# Designing a minibinder against Sphingobacterium DinB

The surface in question on DinB, a damage-inducible protein from Sphingobacterium, combines several helices, a loop bearing a tryptophan, and a second loop flanked by strands. An 89-residue minibinder covers it mainly with its first and third helices.

Target sequence: MKDFFKELLEYSTYYNRQLIDIINQNPSHISDRTMSLMSHILNAHHIWNCRIAGKKNLYAVWQNQPREHLLEIELANFRSSEDILEVYELDQIILYANIQGQQFERSVRDILFHIINHTTYHRAQIASDLKVNGLTPLLTDYIHYKR

Starting binder: DEEFIEDFKNMLEFFRPQPEYPFSQEVKDLMDELIAALDLSSPAVRKAMYDLYQLAERQQNHGGPQEPEEFMAEFERRLRAVVAAARAQ

A model of the two together, with the target as the first chain:
Amino acid sequence: MKDFFKELLEYSTYYNRQLIDIINQNPSHISDRTMSLMSHILNAHHIWNCRIAGKKNLYAVWQNQPREHLLEIELANFRSSEDILEVYELDQIILYANIQGQQFERSVRDILFHIINHTTYHRAQIASDLKVNGLTPLLTDYIHYKR
Amino acid sequence: DEEFIEDFKNMLEFFRPQPEYPFSQEVKDLMDELIAALDLSSPAVRKAMYDLYQLAERQQNHGGPQEPEEFMAEFERRLRAVVAAARAQ
């Protein structure tokens, strides 16, 4: 099971890096919506990694990230998730709280899968926005990666 | 605190242009009012802000919303509560 999650993380970072490259290469065609969506993907991934590791997050959920920092954050997120996958058991239960202090319980497995699923959802929104703004949408389906 | 207020405003900017949530222009104008003016918060304003923020965080972190219209109706209700509290202080 850990080998499968390692593959999912590699799939996710593979397409995230390509999106970041598109964003950096096409500044005049990248909308504020695409920047917000990409920032949100990276912020959410970071926050979930921090929840597993018991660390204070560096970024807020909807914080806007500078274009020049996107790749650095993606690489750090990927590395932190790989470290989590090595250190934690997939069935291990993580306790975390929302901003109002309400407590939740989730397994490491469910959190890691949520990171992949959440990222894929927002990448689809970015693809739609890229098309509206005159760029070729990047299609990032898992089965396409596995070809 | 100041970090939360900034993230709250960023949240409004995130949802404002989403084609999946076609808010009315009246609702978008209320978002713009808060983005421009919300810089101090009483306990009542903070509570209303937390209630709206929690709704938005759930929507994003669980991947699948309630039906878009149900989310939008609840978002608008809580947004109006923030606006009402902010205008009263």

All structures and binding outcomes here are computed predictions rather than measurements, and only experiments could confirm them. Each candidate is made from the best design so far, called the parent, and compared with it. Edited residues always belong to the binder.

## Helices 1 and 3 and their adjoining loops

Candidate 1 changes Asp7 to Gln, Tyr53 to Leu and Glu57 to Lys, and scores far below the parent. Originally, Asp7 hydrogen-bonds to the backbone of target Trp62 and Gln63, Tyr53 lies against target Trp62 and Ile99, and Glu57 pairs with target Arg51. Lysine might repel that arginine, but the variant cannot be placed reliably.

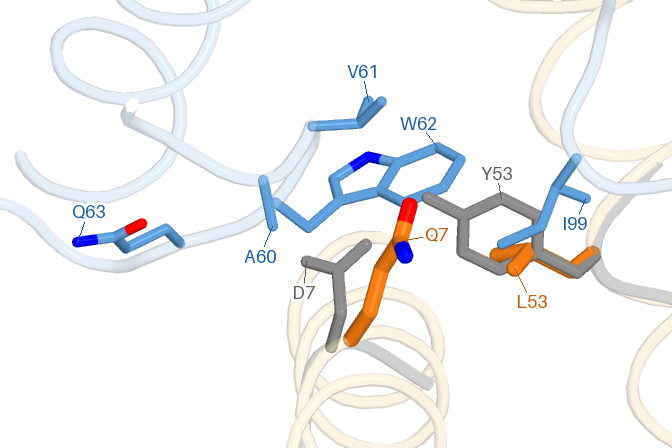
Asp7 to Gln and Tyr53 to Leu, overlaid on the parent's pose near target Trp62, Gln63 and Ile99, with old side chains gray, new ones orange and target residues blue. Dashes in these pictures mark polar contacts in a single prediction; the discussion ignores those that don't recur across predictions.

Candidate 2, with Tyr50, Glu57 and His62 each changed to Asn, is predicted to impair binding. It removes a ring that touches target Ile99 and Gln100, plus the charge facing target Arg51. Its own contacts are uncertain.

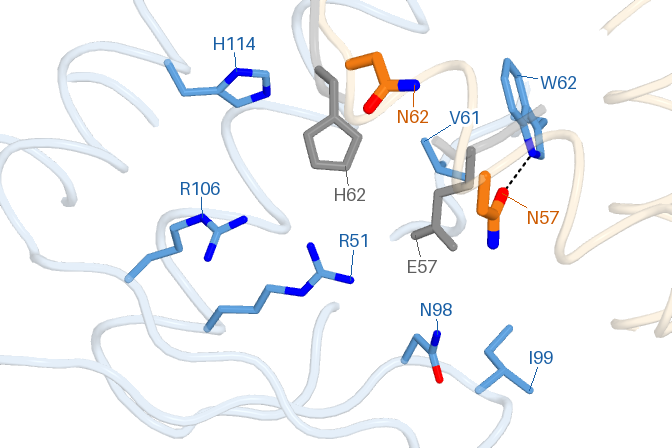
Glu57 to Asn and His62 to Asn near target Arg51 and His114.

Candidate 3 takes Phe4 to Ile and Gln18 to Lys, and is expected to be a much weaker binder. In the parent, Phe4 meets target Ile99 and Gln18 hydrogen-bonds to target Arg33. Lysine beside arginine could be unfavorable, though no dependable binding geometry emerges.

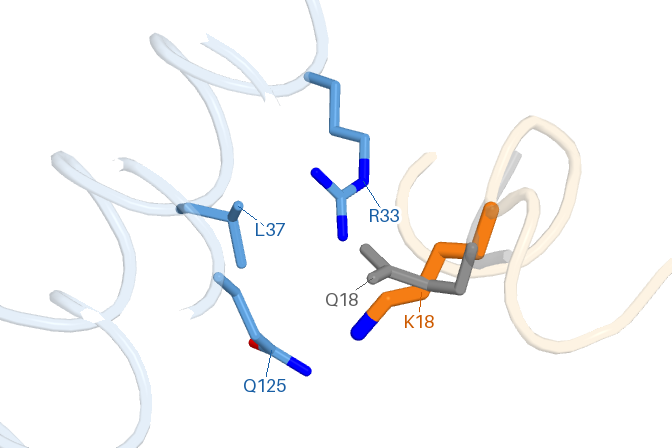
Gln18 to Lys beside target Arg33, Leu37 and Gln125.

With Glu20 to Leu, Gln60 to Asn and His62 to Trp, candidate 4 scores below the parent. Leucine cannot keep Glu20's salt bridge to target Arg33, and shortening Gln60 may disturb hydrogen bonds to target His40 and His118. Placement is again uncertain, and the starting design remains the parent.

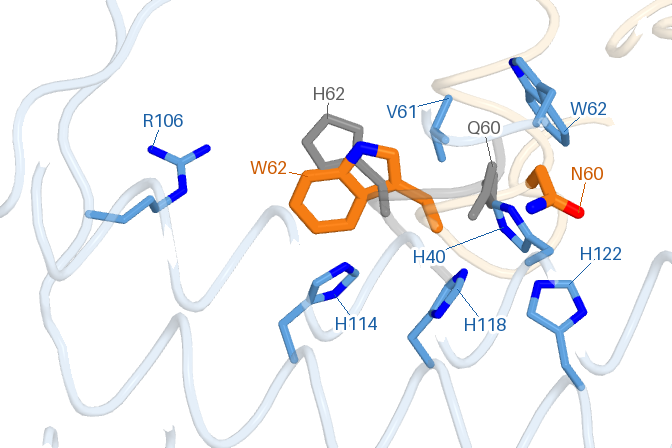
Gln60 to Asn and His62 to Trp near target His40, His114 and His118.

Candidate 5 combines Pro17 to Met with Gln54 to Asn and is predicted to boost binding greatly. Methionine reaches target Asp32 and Arg33, where proline has no lasting contact. Asn54 trades a hydrogen bond to target Gln102 for one to Asn98 and rests against Gln100. Either edit could drive the gain, and both carry forward.

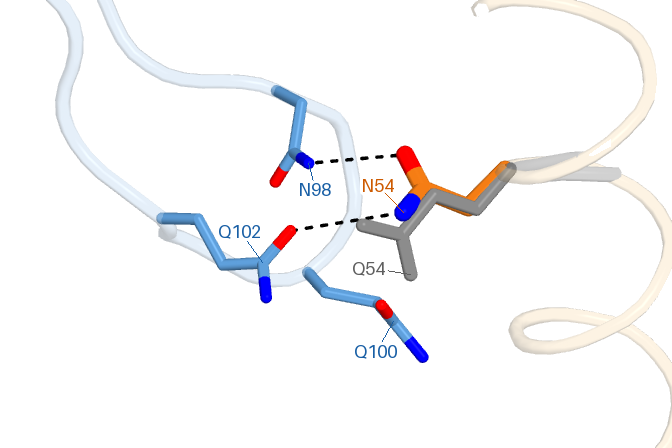
Gln54 to Asn among target Asn98, Gln100 and Gln102.

Candidate 6 changes Phe14 to Leu, Glu20 to Gln, Asn54 to Pro and Glu57 to Thr, and scores far below its parent. It removes the charges paired with target Arg33 and Arg51, and proline may distort helix 3. The modelled complex is too uncertain to separate these effects.

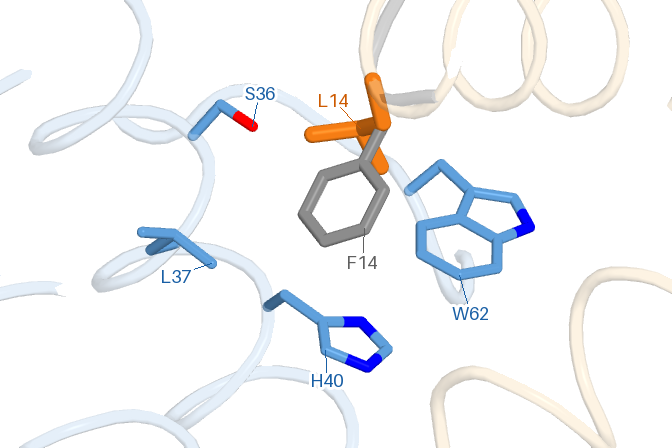
Phe14 to Leu, overlaid on the parent's pose near target Leu37, His40 and Trp62.

## Around target Trp48, His40 and Trp62

Candidate 7, Tyr21 to Phe with Asn61 to Phe, scores about level with the parent and is not kept. Position 61 exchanges hydrogen bonds to target His114 and His118 for nonpolar contact with Ala44, Ile47, Trp48 and Val61, perhaps an even trade. Position 21 makes no persistent contact either way.

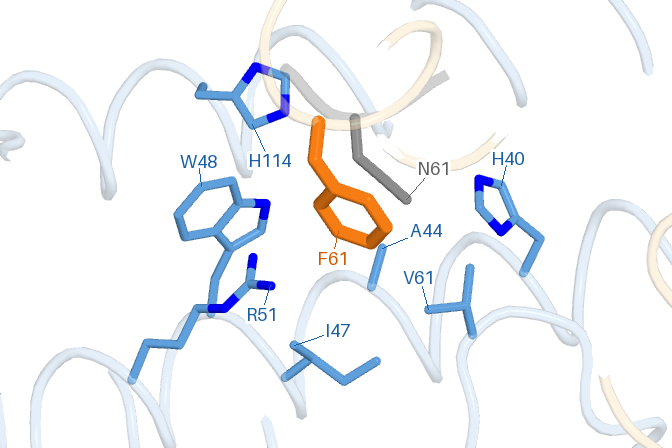
Asn61 to Phe beside target Ala44, Ile47, Trp48 and Val61.

In candidate 8, Phe14 to Tyr, Glu20 to Asn and Asp51 to Asn are together predicted to diminish binding. Asn51 keeps its hydrogen bond to target Gln100, but Tyr14 loses touch with target Ser36. The shorter, neutral Asn20 gives up both the salt bridge to target Arg33 and a hydrogen bond to Gln125, a plausible cost.

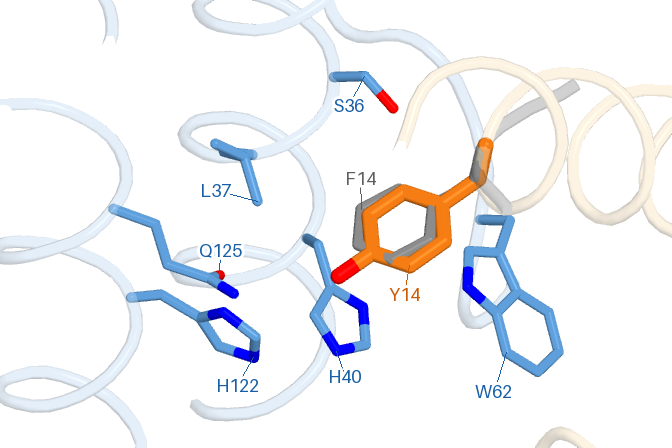
Phe14 to Tyr near target Ser36, Leu37, His40 and Trp62.

Candidate 9 carries Asn10 to His, Asn54 to Phe and Glu57 to Val, and is expected to bind much more weakly. Nonpolar side chains replace the polar partners of target Asn98 and Arg51, which may explain the drop, although the new contacts cannot be trusted.

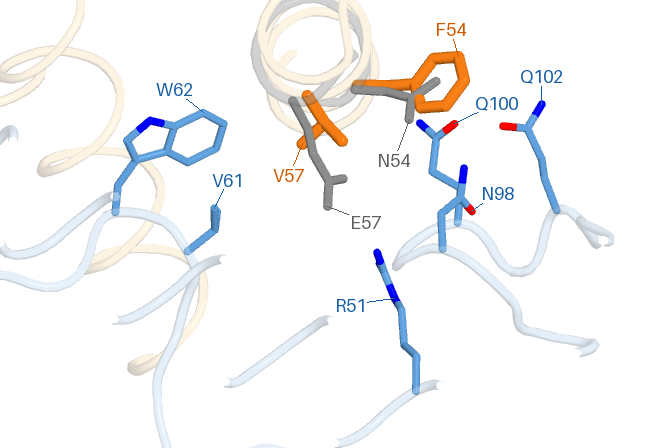
Asn54 to Phe and Glu57 to Val near target Arg51, Asn98 and Gln100.

Candidate 10 changes Arg58 to Leu, Asn61 to Phe, His62 to Asn and Gly64 to Glu, and is predicted to improve binding. Phe61 settles against the hydrophobic patch around target Trp48 while keeping a backbone hydrogen bond to His114. Asn62 swaps contact with target Trp48 and Tyr96 for a hydrogen bond to Arg51, which loses its bridge to binder Glu57. Glu64 gains a salt bridge to target Arg106, while Leu58 has no stable partner. Since Phe61 brings no net gain in candidate 7, the new polar contacts may matter. All four edits carry forward.

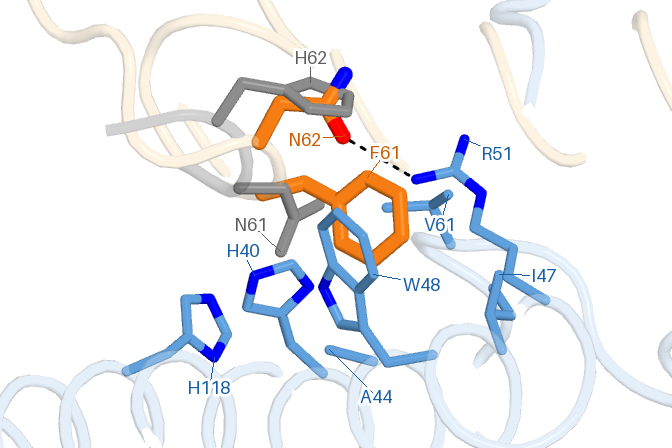
Asn61 to Phe and His62 to Asn beside target Ile47, Trp48 and Arg51.

Candidate 11, with Asp7 to Met, Asn10 to Ile and Phe14 to His, scores far below the new parent. It strips out side chains that hydrogen-bond to the target's loop from Trp62 through Asn64 and makes the ring facing target Leu37 more polar. Where it would sit is unclear.

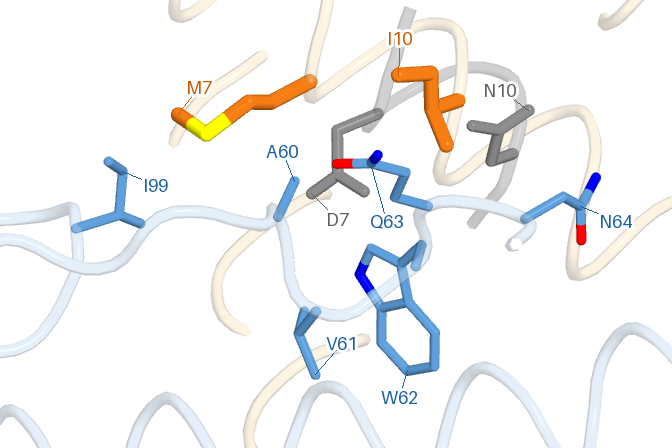
Asp7 to Met and Asn10 to Ile along target Trp62, Gln63 and Asn64.

Candidate 12 takes Asp7 to Asn, Tyr53 to Trp, Ala56 to Leu and Glu64 to Leu, and is predicted to impair binding severely. Asn7 holds the backbone of target Gln63 but releases Trp62. Leu64 touches target Tyr121 instead of pairing with Arg106, and binder Gln60 loses its backbone hydrogen bonds. These losses apparently outweigh Trp53's added contact with target Val61 and the restored bridge from binder Glu57.

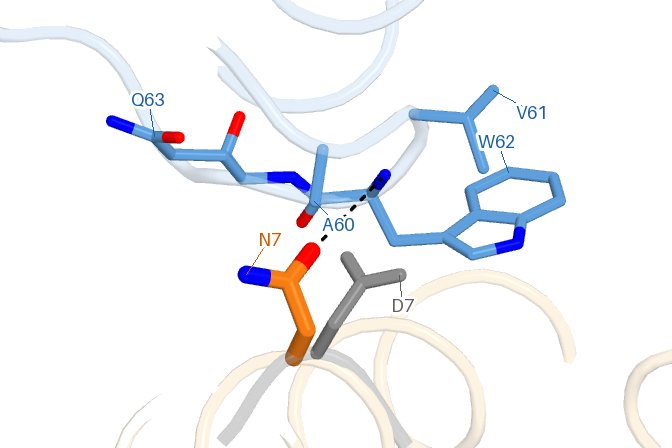
Asp7 to Asn beside target Ala60, Trp62 and Gln63.

With Asp7 to Arg, Phe14 to Met and Phe61 to Asn, candidate 13 is expected to be a far weaker binder. It reverses the charge beside the target's Trp62 loop and removes the ring covering target Trp48. Either could hurt, but no reliable arrangement shows how.

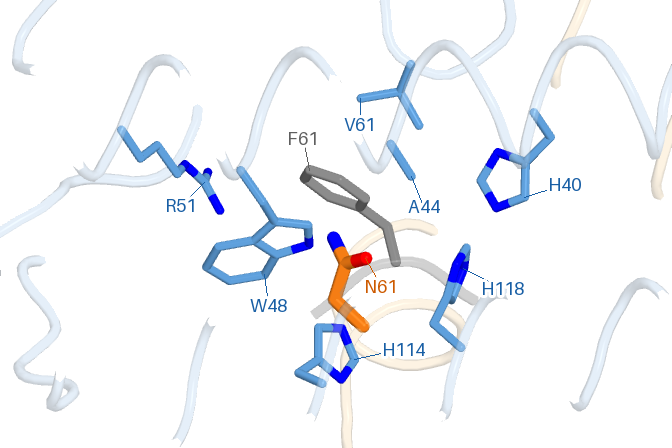
Phe61 to Asn, overlaid on the parent's pose near target Ala44, Trp48 and His114.

## Target Leu37, the histidines and the Ile99 loop

Candidate 14 changes Phe14 to Leu, Lys47 to Glu and Ala81 to Glu, and scores above the parent, replacing it. Phenylalanine touches target Ser36, Leu37, His40 and Trp62, whereas leucine keeps only Leu37. Neither glutamate engages the target steadily, so the contacts do not explain the gain.

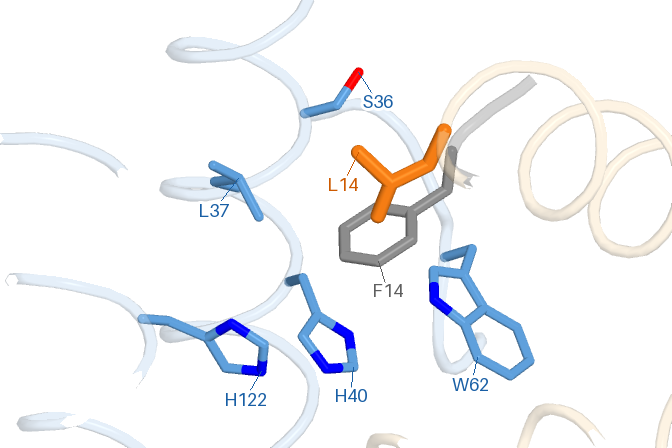
Phe14 to Leu near target Ser36, Leu37, His40 and Trp62.

Candidate 15 combines Leu14 to Phe, Glu20 to Asp and Gln60 to Tyr, and is predicted to diminish binding. Phe14 recovers its contacts and Tyr60 adds a hydrogen bond to target Gln125. However, Asp20 loses glutamate's bonds to target Arg33 and Gln125, suggesting that reach matters here as well as charge.

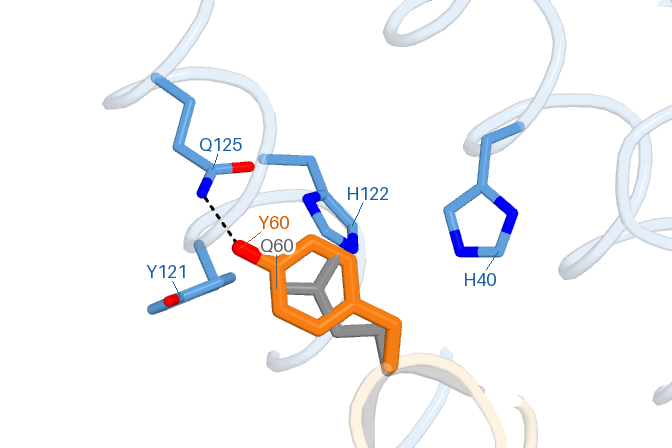
Gln60 to Tyr beside target His40, His122 and Gln125.

Candidate 16, with Asp51 to Ser, Asn54 to Asp, Gln60 to Asn and Asn62 to Arg, scores far below the parent. Asp54 still holds target Gln100, but positions 51, 60 and 62 lose hydrogen bonds to target Gln100, His40 and Arg51, respectively. Arg62 may also be repelled by that arginine.

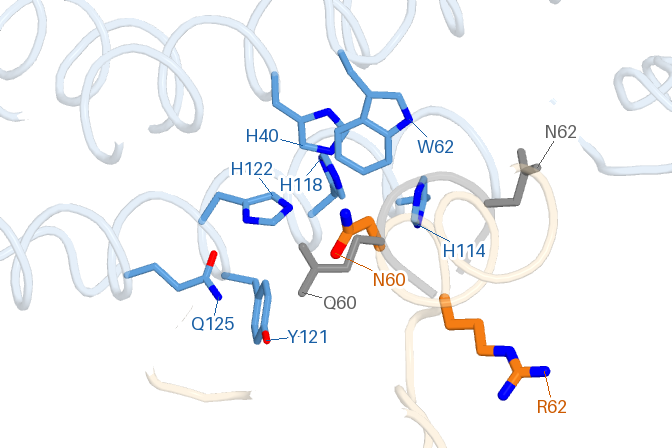
Gln60 to Asn and Asn62 to Arg near target His40, His114 and His118.

Candidate 17 changes Leu14 to Phe, Gln18 to Asn and Tyr53 to Gln, and is expected to be a stronger binder. Phe14 regains its broad contact, while position 18 still only grazes the target. Gln53 leaves target Trp62 but keeps Ile99, which binder Asn54 and Glu57 now also touch, although binder Phe4 lets go. The smaller side chain may let helix 3 settle closer. All three edits are kept.

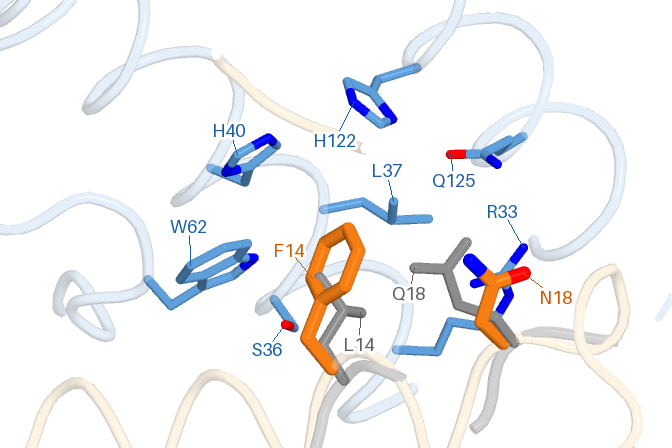
Leu14 to Phe and Gln18 to Asn near target Arg33, Leu37 and Trp62.

## The whole interface

Candidate 17 is the best design overall, scoring far above the start with a confidently modelled interface.

Final binder: DEEFIEDFKNMLEFFRMNPEYPFSQEVKDLMDELIAALDLSSPAVREAMYDLQNLAELQQFNGEPQEPEEFMAEFERRLREVVAAARAQ

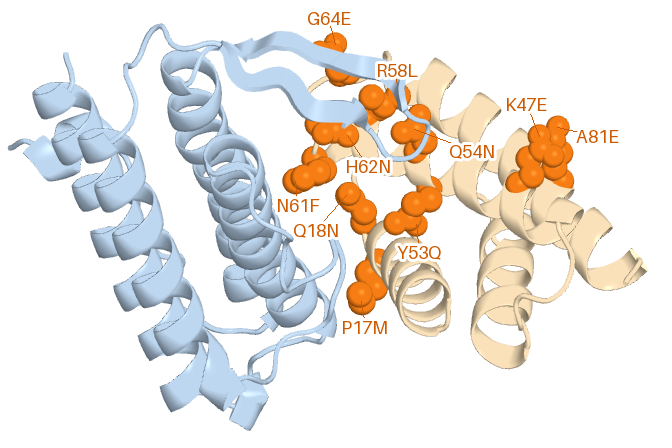
The final complex, with the target pale blue, the binder pale orange and side chains that differ from the start as orange spheres.

Because every candidate bundles edits, preferences at single positions remain inferences. On helix 1, the predictions favor Asp7 and Asn10 hydrogen-bonding to the target's Trp62 loop, with binder Met11 and Phe15 against that tryptophan. Position 14 accepts hydrophobic Phe or Leu, and Met17 extends coverage to target Asp32 and Arg33. Just beyond, Glu20 has the length to reach target Gln125.

On helix 3, they favor polar Asp51, Gln53 and Asn54 along target Asn98 through Gln100, and Gln60 beside the target's histidines. Aromatic Phe61 covers the target's Trp48 patch, accompanied by Asn62 and acidic Glu64 facing target Arg51 and Arg106.

The predictions argue against placing positive charges near the target's arginines, and against replacing binder Asp7, Glu20, Glu57 or Gln60: every candidate that alters one of those four scores below its parent.